Edits to a helical minibinder against a Geobacteraceae endopeptidase

The binder covered a mostly helical surface of an endopeptidase from Geobacteraceae, where a hydrophobic patch was bordered by arginine and lysine side chains. The target sequence may represent a single domain of the protein.

Target: MAQLKGRKQELLDLDSLMSIPAGRRFLWRLLTQSGVFRSSFSTDPLVMAMNEGQRNVGLRVVGAIMAACPEKYIAMMRLGKGPGDQEDEDARHMA

Starting design (82 residues): SKKAREILRKARRQPAYLFRQVEEEGIDMPPEELKDIVHAYVNEKVEQAGDELDEEEVEELFEEVDEMFEEVIEEVREELAA

Backbone model:
């Protein structure tokens, strides 16, 4: 069982990163590179196992985002799969 | 168990919310990707629950999650067809 203290801080840090446009872009790129959005399939079993390992790291991040701030996951997907990141900048700099 | 029921109820809300938002925004998300997101969420909650769930309860929970997922997908597809 993972340490709850460390996990709770990790979720808070993640929520903070997801609140920043740069944070959402960084995480989107990280998740895309991990292979979360595509198949791990390979005809070479060792390559497939490596792909699955990378993908599992990305999936842990996805699960944490959904537990901490699911609405921000949608905001991240809008940036990655569609146009428009103006709303995030406005929310951050309206003070 | 009570904890497993709580996780399942919350898990049902997450894919329904996510799928509706994805549809509203026109985001292309295959059902397989949505299922992986749901599993990732449930894994996080099981990990947070720690000793409150034993291995048998976790296995049963994931079976129920898969059944719930199929139901949610059917419901949303019927809404889109209407």
């Amino acid at each position: 069982m993972a340490q709850l203290k460390g996990r709770k801080q990790e979720l808070l840090d993640l929520d903070s990163l997801m609140s920043i446009p740069a944070g959402r872009r960084f995480l989107w790129r990280l998740l895309t590179q991990s292979g979360v959005f595509r198949s791990s399939f390979s005809t070479d079993p060792l390559v497939m196992a490596m792909n699955e390992g990378q993908r599992n790291v990305g999936l842990r991040v996805v699960g944490a985002i959904m537990a901490a701030c699911p609405e921000k996951y949608i905001a991240m997907m809008r940036l990655g799969k569609g146009p428009g990141d103006q709303e995030d900048e406005d929310a951050r700099h309206m003070a | 168990s009570k904890k497993a029921r709580e996780i399942l109820r919350k898990a049902r809300r997450q894919p329904a919310y996510l799928f509706r938002q994805v549809e509203e925004e026109g985001i292309d998300m295959p059902p397989e990707e949505l299922k992986d997101i749901v599993h990732a969420y449930v894994n996080e909650k099981v990990e947070q629950a720690g000793d409150e769930l034993d291995e048998e309860e976790v296995e049963e929970l994931f079976e129920e999650v898969d059944e719930m997922f199929e139901e949610v997908i059917e419901e949303v597809r019927e809404e889109l067809a209407a």

All structures and effects on binding described here were computed, and none was measured in a laboratory. The binder met the target through helix 1, helix 2 and the loop between them. Each candidate was made from the best design so far and compared with it.

1. The first candidate combined Q14L, V22L, M29V and E44D. Binder Q14 had touched target M66 and P70, M29 had touched target M77, and V22 had no steady partner. E44 had formed a salt bridge with target R7 while lying against G63 and A64. The candidate scored far below the starting design and was dropped. No reliable pose emerged, so the loss could not be traced to any one edit.

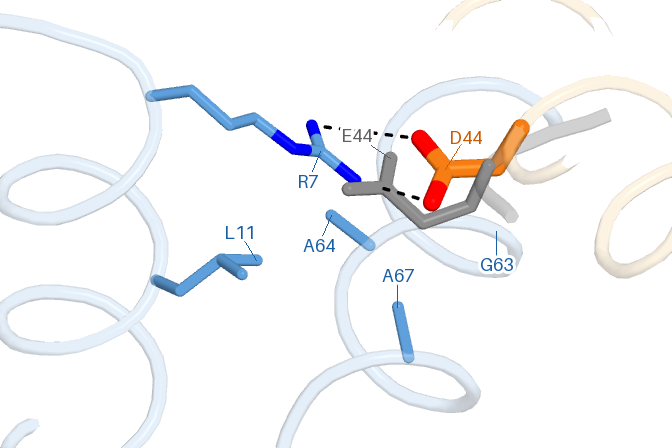
E44D near target R7, G63 and A64, with the old side chain gray, the new one orange and target residues blue. Only one of the repeated predictions is pictured each time, with dashes for its possible hydrogen bonds; the text counts only contacts that most of the models share.

2. P31L replaced a proline in helix 2 that made no steady contact with the target. Predicted binding was improved, and the edit was carried forward. Leucine made no steady contact either, so the interface did not explain the gain; an effect on the binder's own fold was possible.

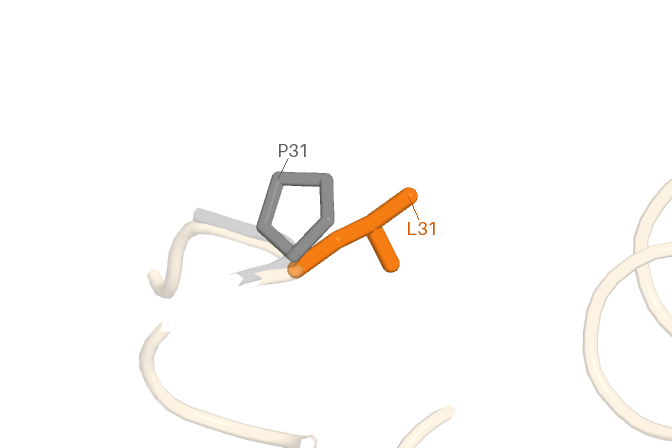
P31L, with no target residue close enough to be drawn.

3. I37F and Y41F altered helix 2, where I37 had rested on target V62, M66 and Y73, and Y41 on target M66 and A67. The pair was predicted to weaken binding greatly and was discarded. The binder could not be placed with confidence. A ring at position 37 may have crowded the hydrophobic patch, although the lost hydroxyl at 41 could also have mattered.

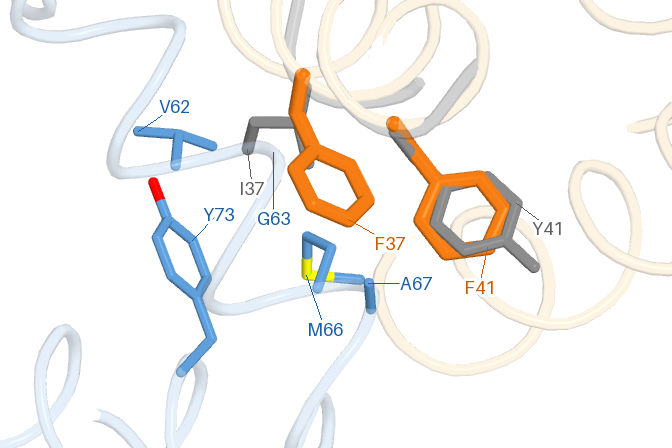
I37F and Y41F laid onto the earlier pose, near target V62, M66, A67 and Y73.

4. A4K, P15M, Y17W and L34F came together. Of the old residues, only Y17 had steadily touched the target, at E71 and I74. This candidate was a better predicted binder and became the best design so far. W17 added target P70 to those partners, and binder Q14 gained a hydrogen bond to the backbone of target M66. Binder I27 moved from target K81 to I74, while L18 left target I74 and M29 left target M77. The broader indole ring may have helped, as may removing a helical proline, but no edit was isolated.

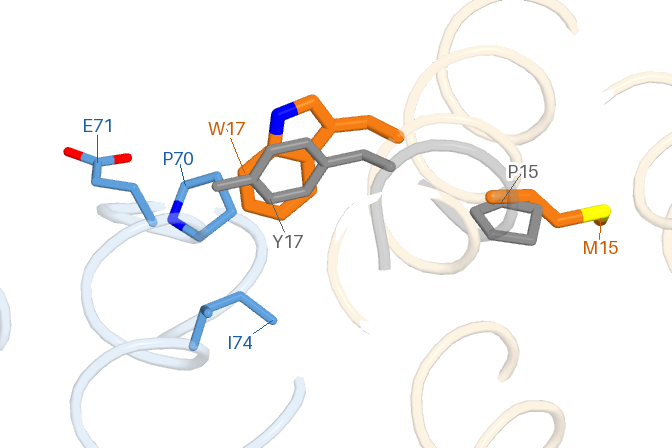
Y17W and P15M, with target P70, E71 and I74.

5. Q14F, E25D, Y41F and E44R changed residues on both helices. Q14 had hydrogen-bonded to target M66, Y41 had covered target M66 and A67, and E25 and E44 had paired with target R78 and R7, respectively. Predicted binding was sharply reduced, and the edits were rejected. There was no dependable pose. Repulsion between the new arginine and target R7 was one plausible contributor.

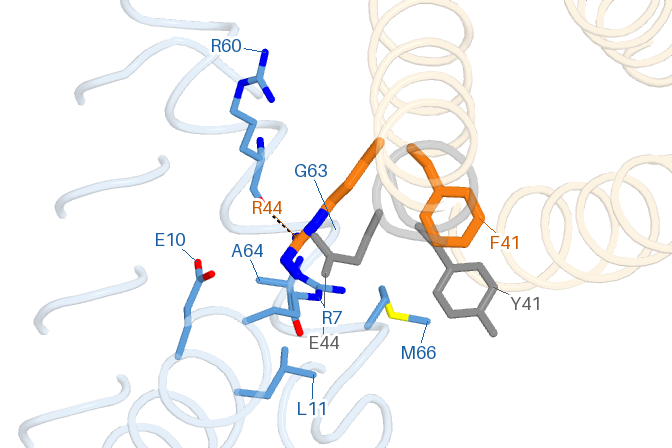
E44R and Y41F near target R7, G63, A64 and M66.

6. E33D shortened a helix 2 glutamate that had lain against target F37 and formed a salt bridge with target K81. The candidate scored far below the best design so far and was set aside. D33 gave up those partners and paired with target R55, while binder A40 lost target V62. Since the charge was the same, the result suggested that side-chain reach mattered here.

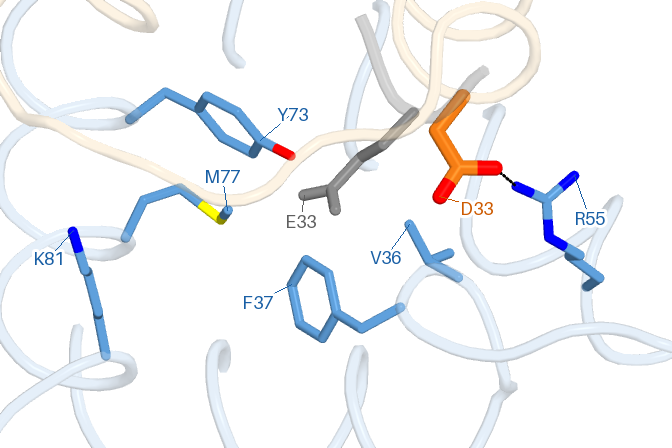
E33D, with target F37, R55 and K81.

7. This candidate carried Q21I, D28F, A40D and K45R. Q21 had touched target I74, loop residue D28 had made a backbone hydrogen bond to target K81, A40 had sat on target V62, and K45 had grazed target A67. The set was expected to reduce affinity greatly and was not kept. Its placement was uncertain. Burying aspartate against a hydrophobic valine would be costly, although the other edits may have contributed.

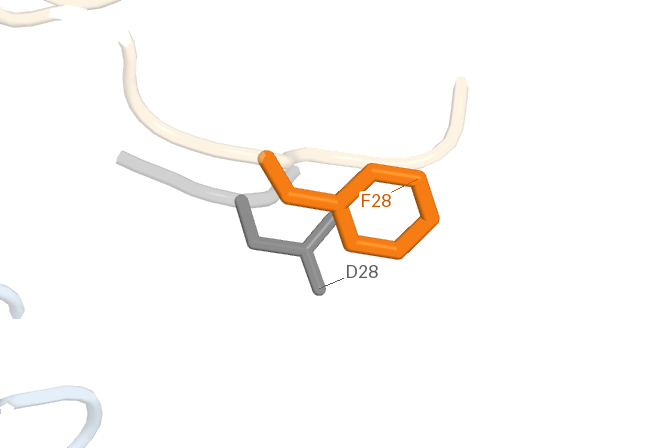
D28F laid onto the earlier pose, with no target residue close enough to be drawn.

8. A40V and E47D were paired in helix 2. A40 had touched target V62, and E47 had formed salt bridges with target R7 and R60. The result was a much poorer predicted binder and was dropped. V40 met target L59 and G63 instead, D47 had no steady partner, and binder E44 lost target G63 and A64. The branched valine may have propped the helix away from the surface, but its effect was not separated from that of E47D.

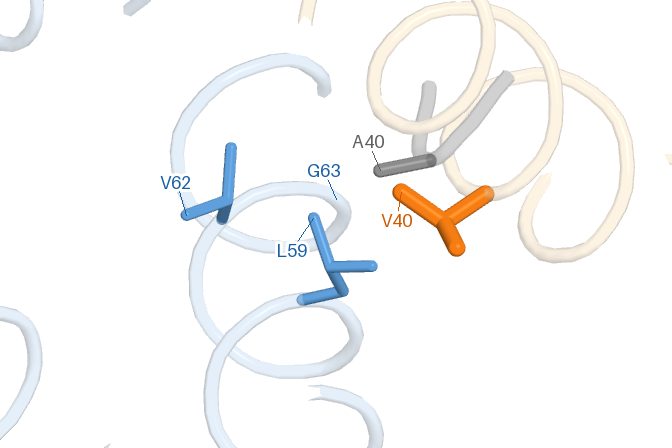
A40V, with target L59, V62 and G63.

9. Q14I, E25K, D36Y and E47R replaced the hydrogen-bond partner of target M66 and the acidic partners of target R78, R55, R7 and R60. Predicted binding was essentially unchanged, and the candidate was not adopted. The binder took a different pose: I14 touched target D13, K25 met target G53, Q54 and V57, Y36 brushed target A22 and R25, and R47 had no steady partner. The similar outcome therefore did not show that the original site tolerated these edits.

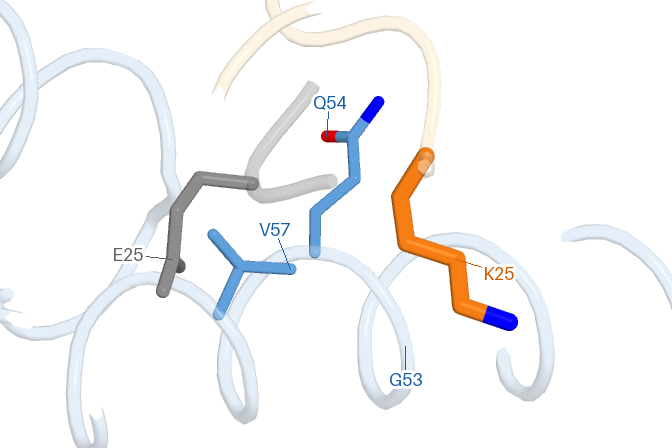
E25K with the old binder laid onto the new pose, near target G53, Q54 and V57.

10. E25K, D28E, E44G and E47D were combined. E25 had paired with target R78, the D28 backbone with target K81, E44 with target R7, and E47 with target R7 and R60. The combination was predicted to weaken binding severely and was discarded. No convincing complex formed in the model. Lost charge complementarity and a helix-destabilizing glycine were both possible causes.

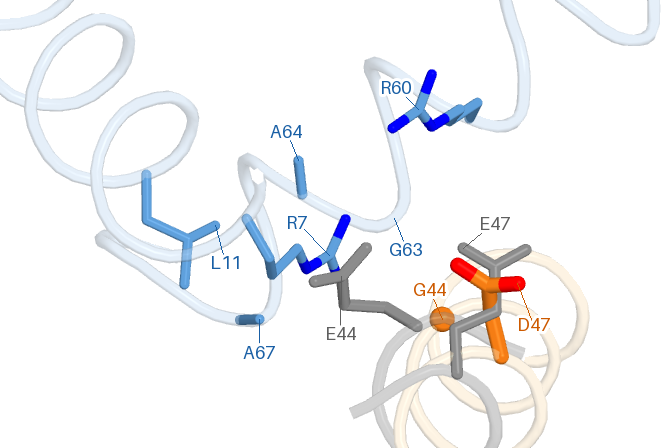
E44G and E47D near target R7, R60, G63 and A64.

11. E47L alone removed the glutamate that had bridged target R7 and R60. The candidate scored about level with the best design so far, which was retained. L47 made no steady contact. These salt bridges thus appeared dispensable, perhaps because ion pairs at an interface edge compete with water. This also made A40V the likelier cause of the loss in candidate 8, although aspartate at 47 was never tested alone.

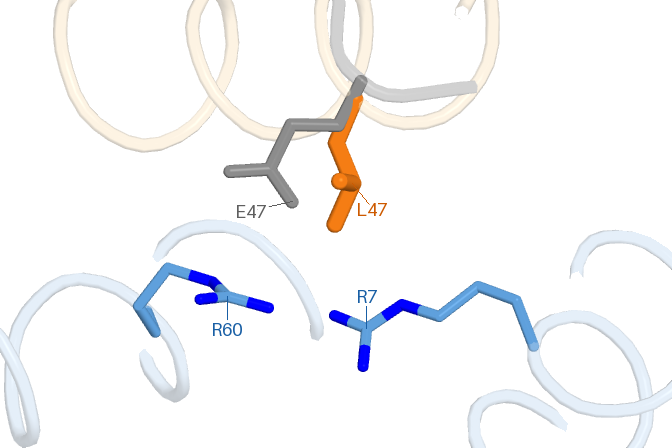
E47L, with target R7 and R60.

12. E33R reversed the charge of the residue that had contacted target F37 and K81. Predicted binding was reduced, and the edit was rejected. R33 still lay against target F37 and hydrogen-bonded to its backbone, but the salt bridge was gone, as was the bond from binder D28 to target K81. The loss was smaller than with aspartate, suggesting that a long side chain preserved useful packing while glutamate supplied both reach and a suitable charge.

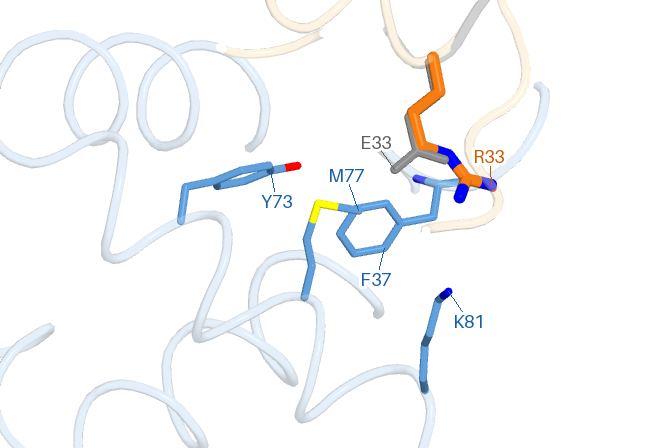
E33R, with target F37 and K81.

13. Q21N, A40G, Y41N and E47D each shortened a side chain. Q21 had touched target I74, A40 target V62, Y41 target M66 and A67, and E47 target R7 and R60. The candidate was a far poorer predicted binder and was abandoned. Its pose was unresolved. Together, the edits probably removed hydrophobic packing and made helix 2 less stable.

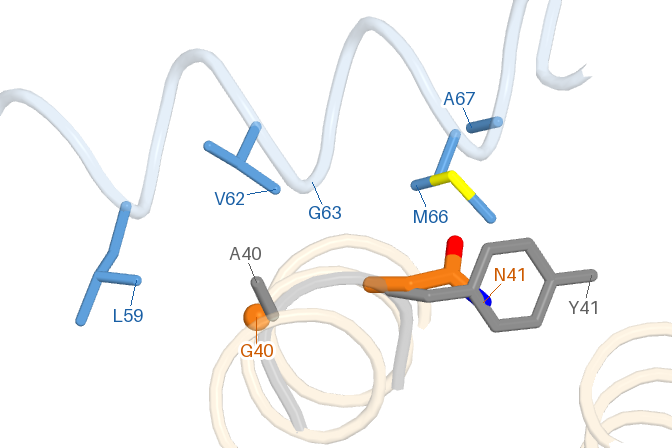
Y41N and A40G laid onto the earlier pose, near target V62, M66 and A67.

14. F19Y changed a helix 1 residue with no steady target contact, and I37V trimmed the residue resting on target V62, M66 and Y73. The pair was expected to enhance affinity, and both edits were carried forward. V37 kept the same partners, and Y19 stayed off the target. Binder A40 gained target L59, while E47 lost target R7. The smaller valine may have let helix 2 settle more closely, though F19Y could also have been responsible.

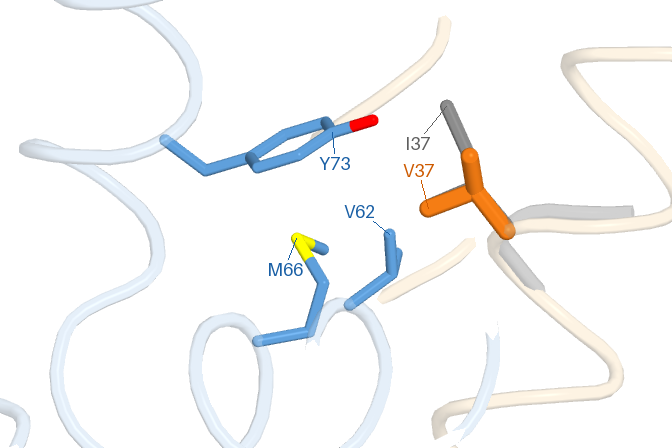
I37V, with target V62, M66 and Y73.

15. E23K reversed a charge in helix 1 at a position with no steady target partner. Predicted binding was about the same, and the edit was not retained. K23 likewise stayed clear of the target, which probably explained why its charge mattered little.

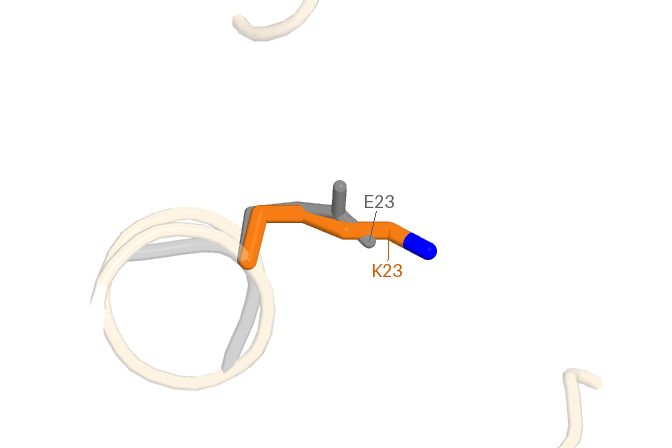
E23K, with no target residue close enough to be drawn.

16. L18V shortened a helix 1 leucine that had rested on target M66. This candidate scored below the best design so far and was dropped. V18 only skimmed target M66 and I74, and binder I27 lost target I74. Valine was probably too short to fill the space.

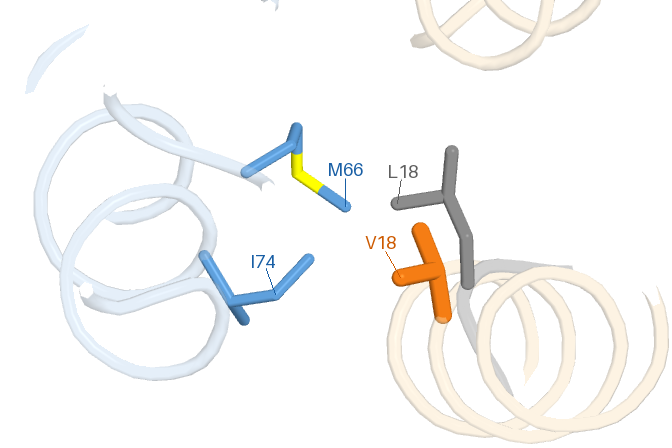
L18V, with target M66 and I74.

17. D36E and E44S altered helix 2. D36 had paired with target R55, and E44 had paired with target R7 while covering G63 and A64. The edits were predicted to weaken binding and were not kept. E36 preserved its salt bridge, whereas S44 retained only target G63. Binder E47 gained a backbone hydrogen bond with target R7, and A40 lost target L59. The contacts pointed to E44S as the likelier cause, without isolating it.

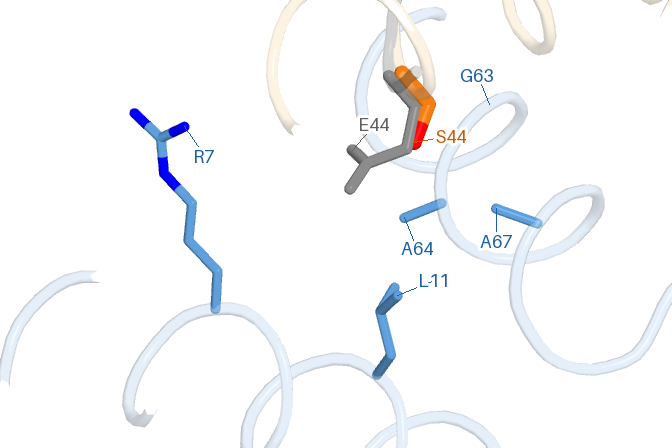
E44S near target R7, G63 and A64.

18. E25Y, D36E, E44M and E47M changed the salt-bridge partners of target R78, R55, R7 and R60, respectively. Predicted binding was greatly reduced, and the set was rejected. The model found no trustworthy pose. Because position 47 had tolerated leucine, the loss of acids at 25 and 44 was a more plausible explanation.

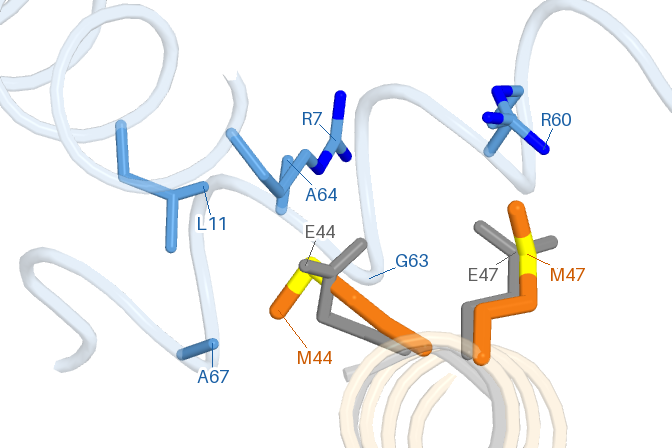
E44M and E47M laid onto the earlier pose, near target R7, R60, G63 and A64.

19. Y41W enlarged the aromatic residue lying on target M66 and A67. Predicted binding was effectively unchanged, so tyrosine was retained. W41 kept the same partners, while binder A40 lost target L59. The larger ring apparently fitted but found no additional surface to cover.

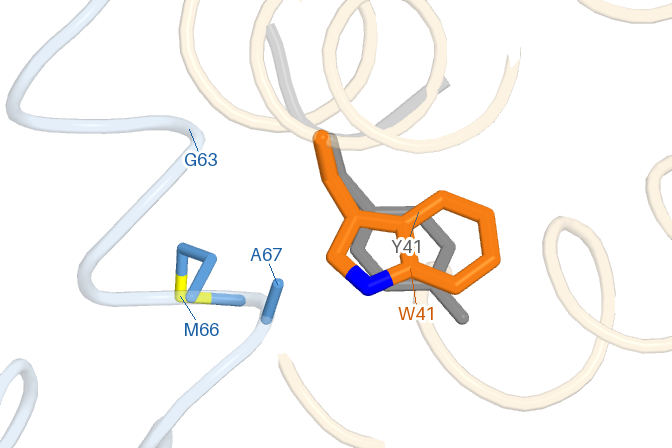
Y41W, with target G63, M66 and A67.

The best design overall was candidate 14, which carried A4K, P15M, Y17W, F19Y, P31L, L34F and I37V. It was a far better predicted binder than the starting design, with a confidently modelled interface.

Final design: SKKKREILRKARRQMAWLYRQVEEEGIDMPLEEFKDVVHAYVNEKVEQAGDELDEEEVEELFEEVDEMFEEVIEEVREELAA

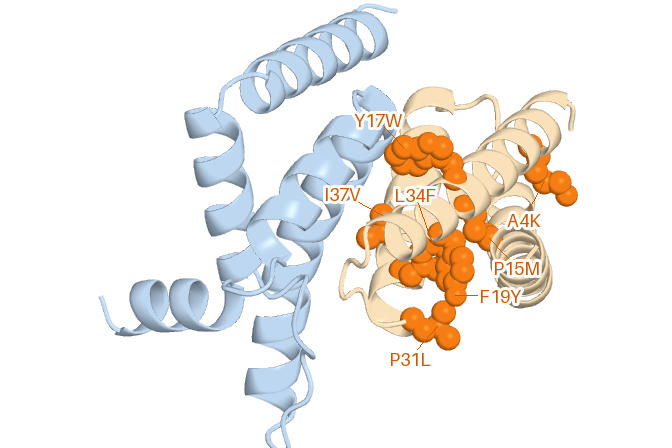
The final complex, with the target pale blue, the binder pale orange and side chains that differ from the start as orange spheres.

The predictions favored a closely fitted hydrophobic center. Target M66 was surrounded by binder Q14, which hydrogen-bonded to its backbone, together with L18, V37 and Y41. Position 18 favored leucine over valine, and position 41 accepted tyrosine or tryptophan. The best design had small residues, V37 and A40, against target V62, and W17, Q21 and I27 around target I74, although none of these was tested alone.

Around that center, the predictions favored acids facing the target's basic residues. The evidence was clearest for binder E33, which reached target F37 and K81. E44 opposite target R7 was supported by combined edits, with less direct evidence for E25 opposite R78 and D36 opposite R55. Positions 23 and 47 tolerated the single edits tried, and gains could arise away from the interface, as with P31L. The predictions argued against shortening L18, shortening E33 or reversing its charge and, less certainly, against enlarging position 37 or 40 or changing several acidic contacts at once.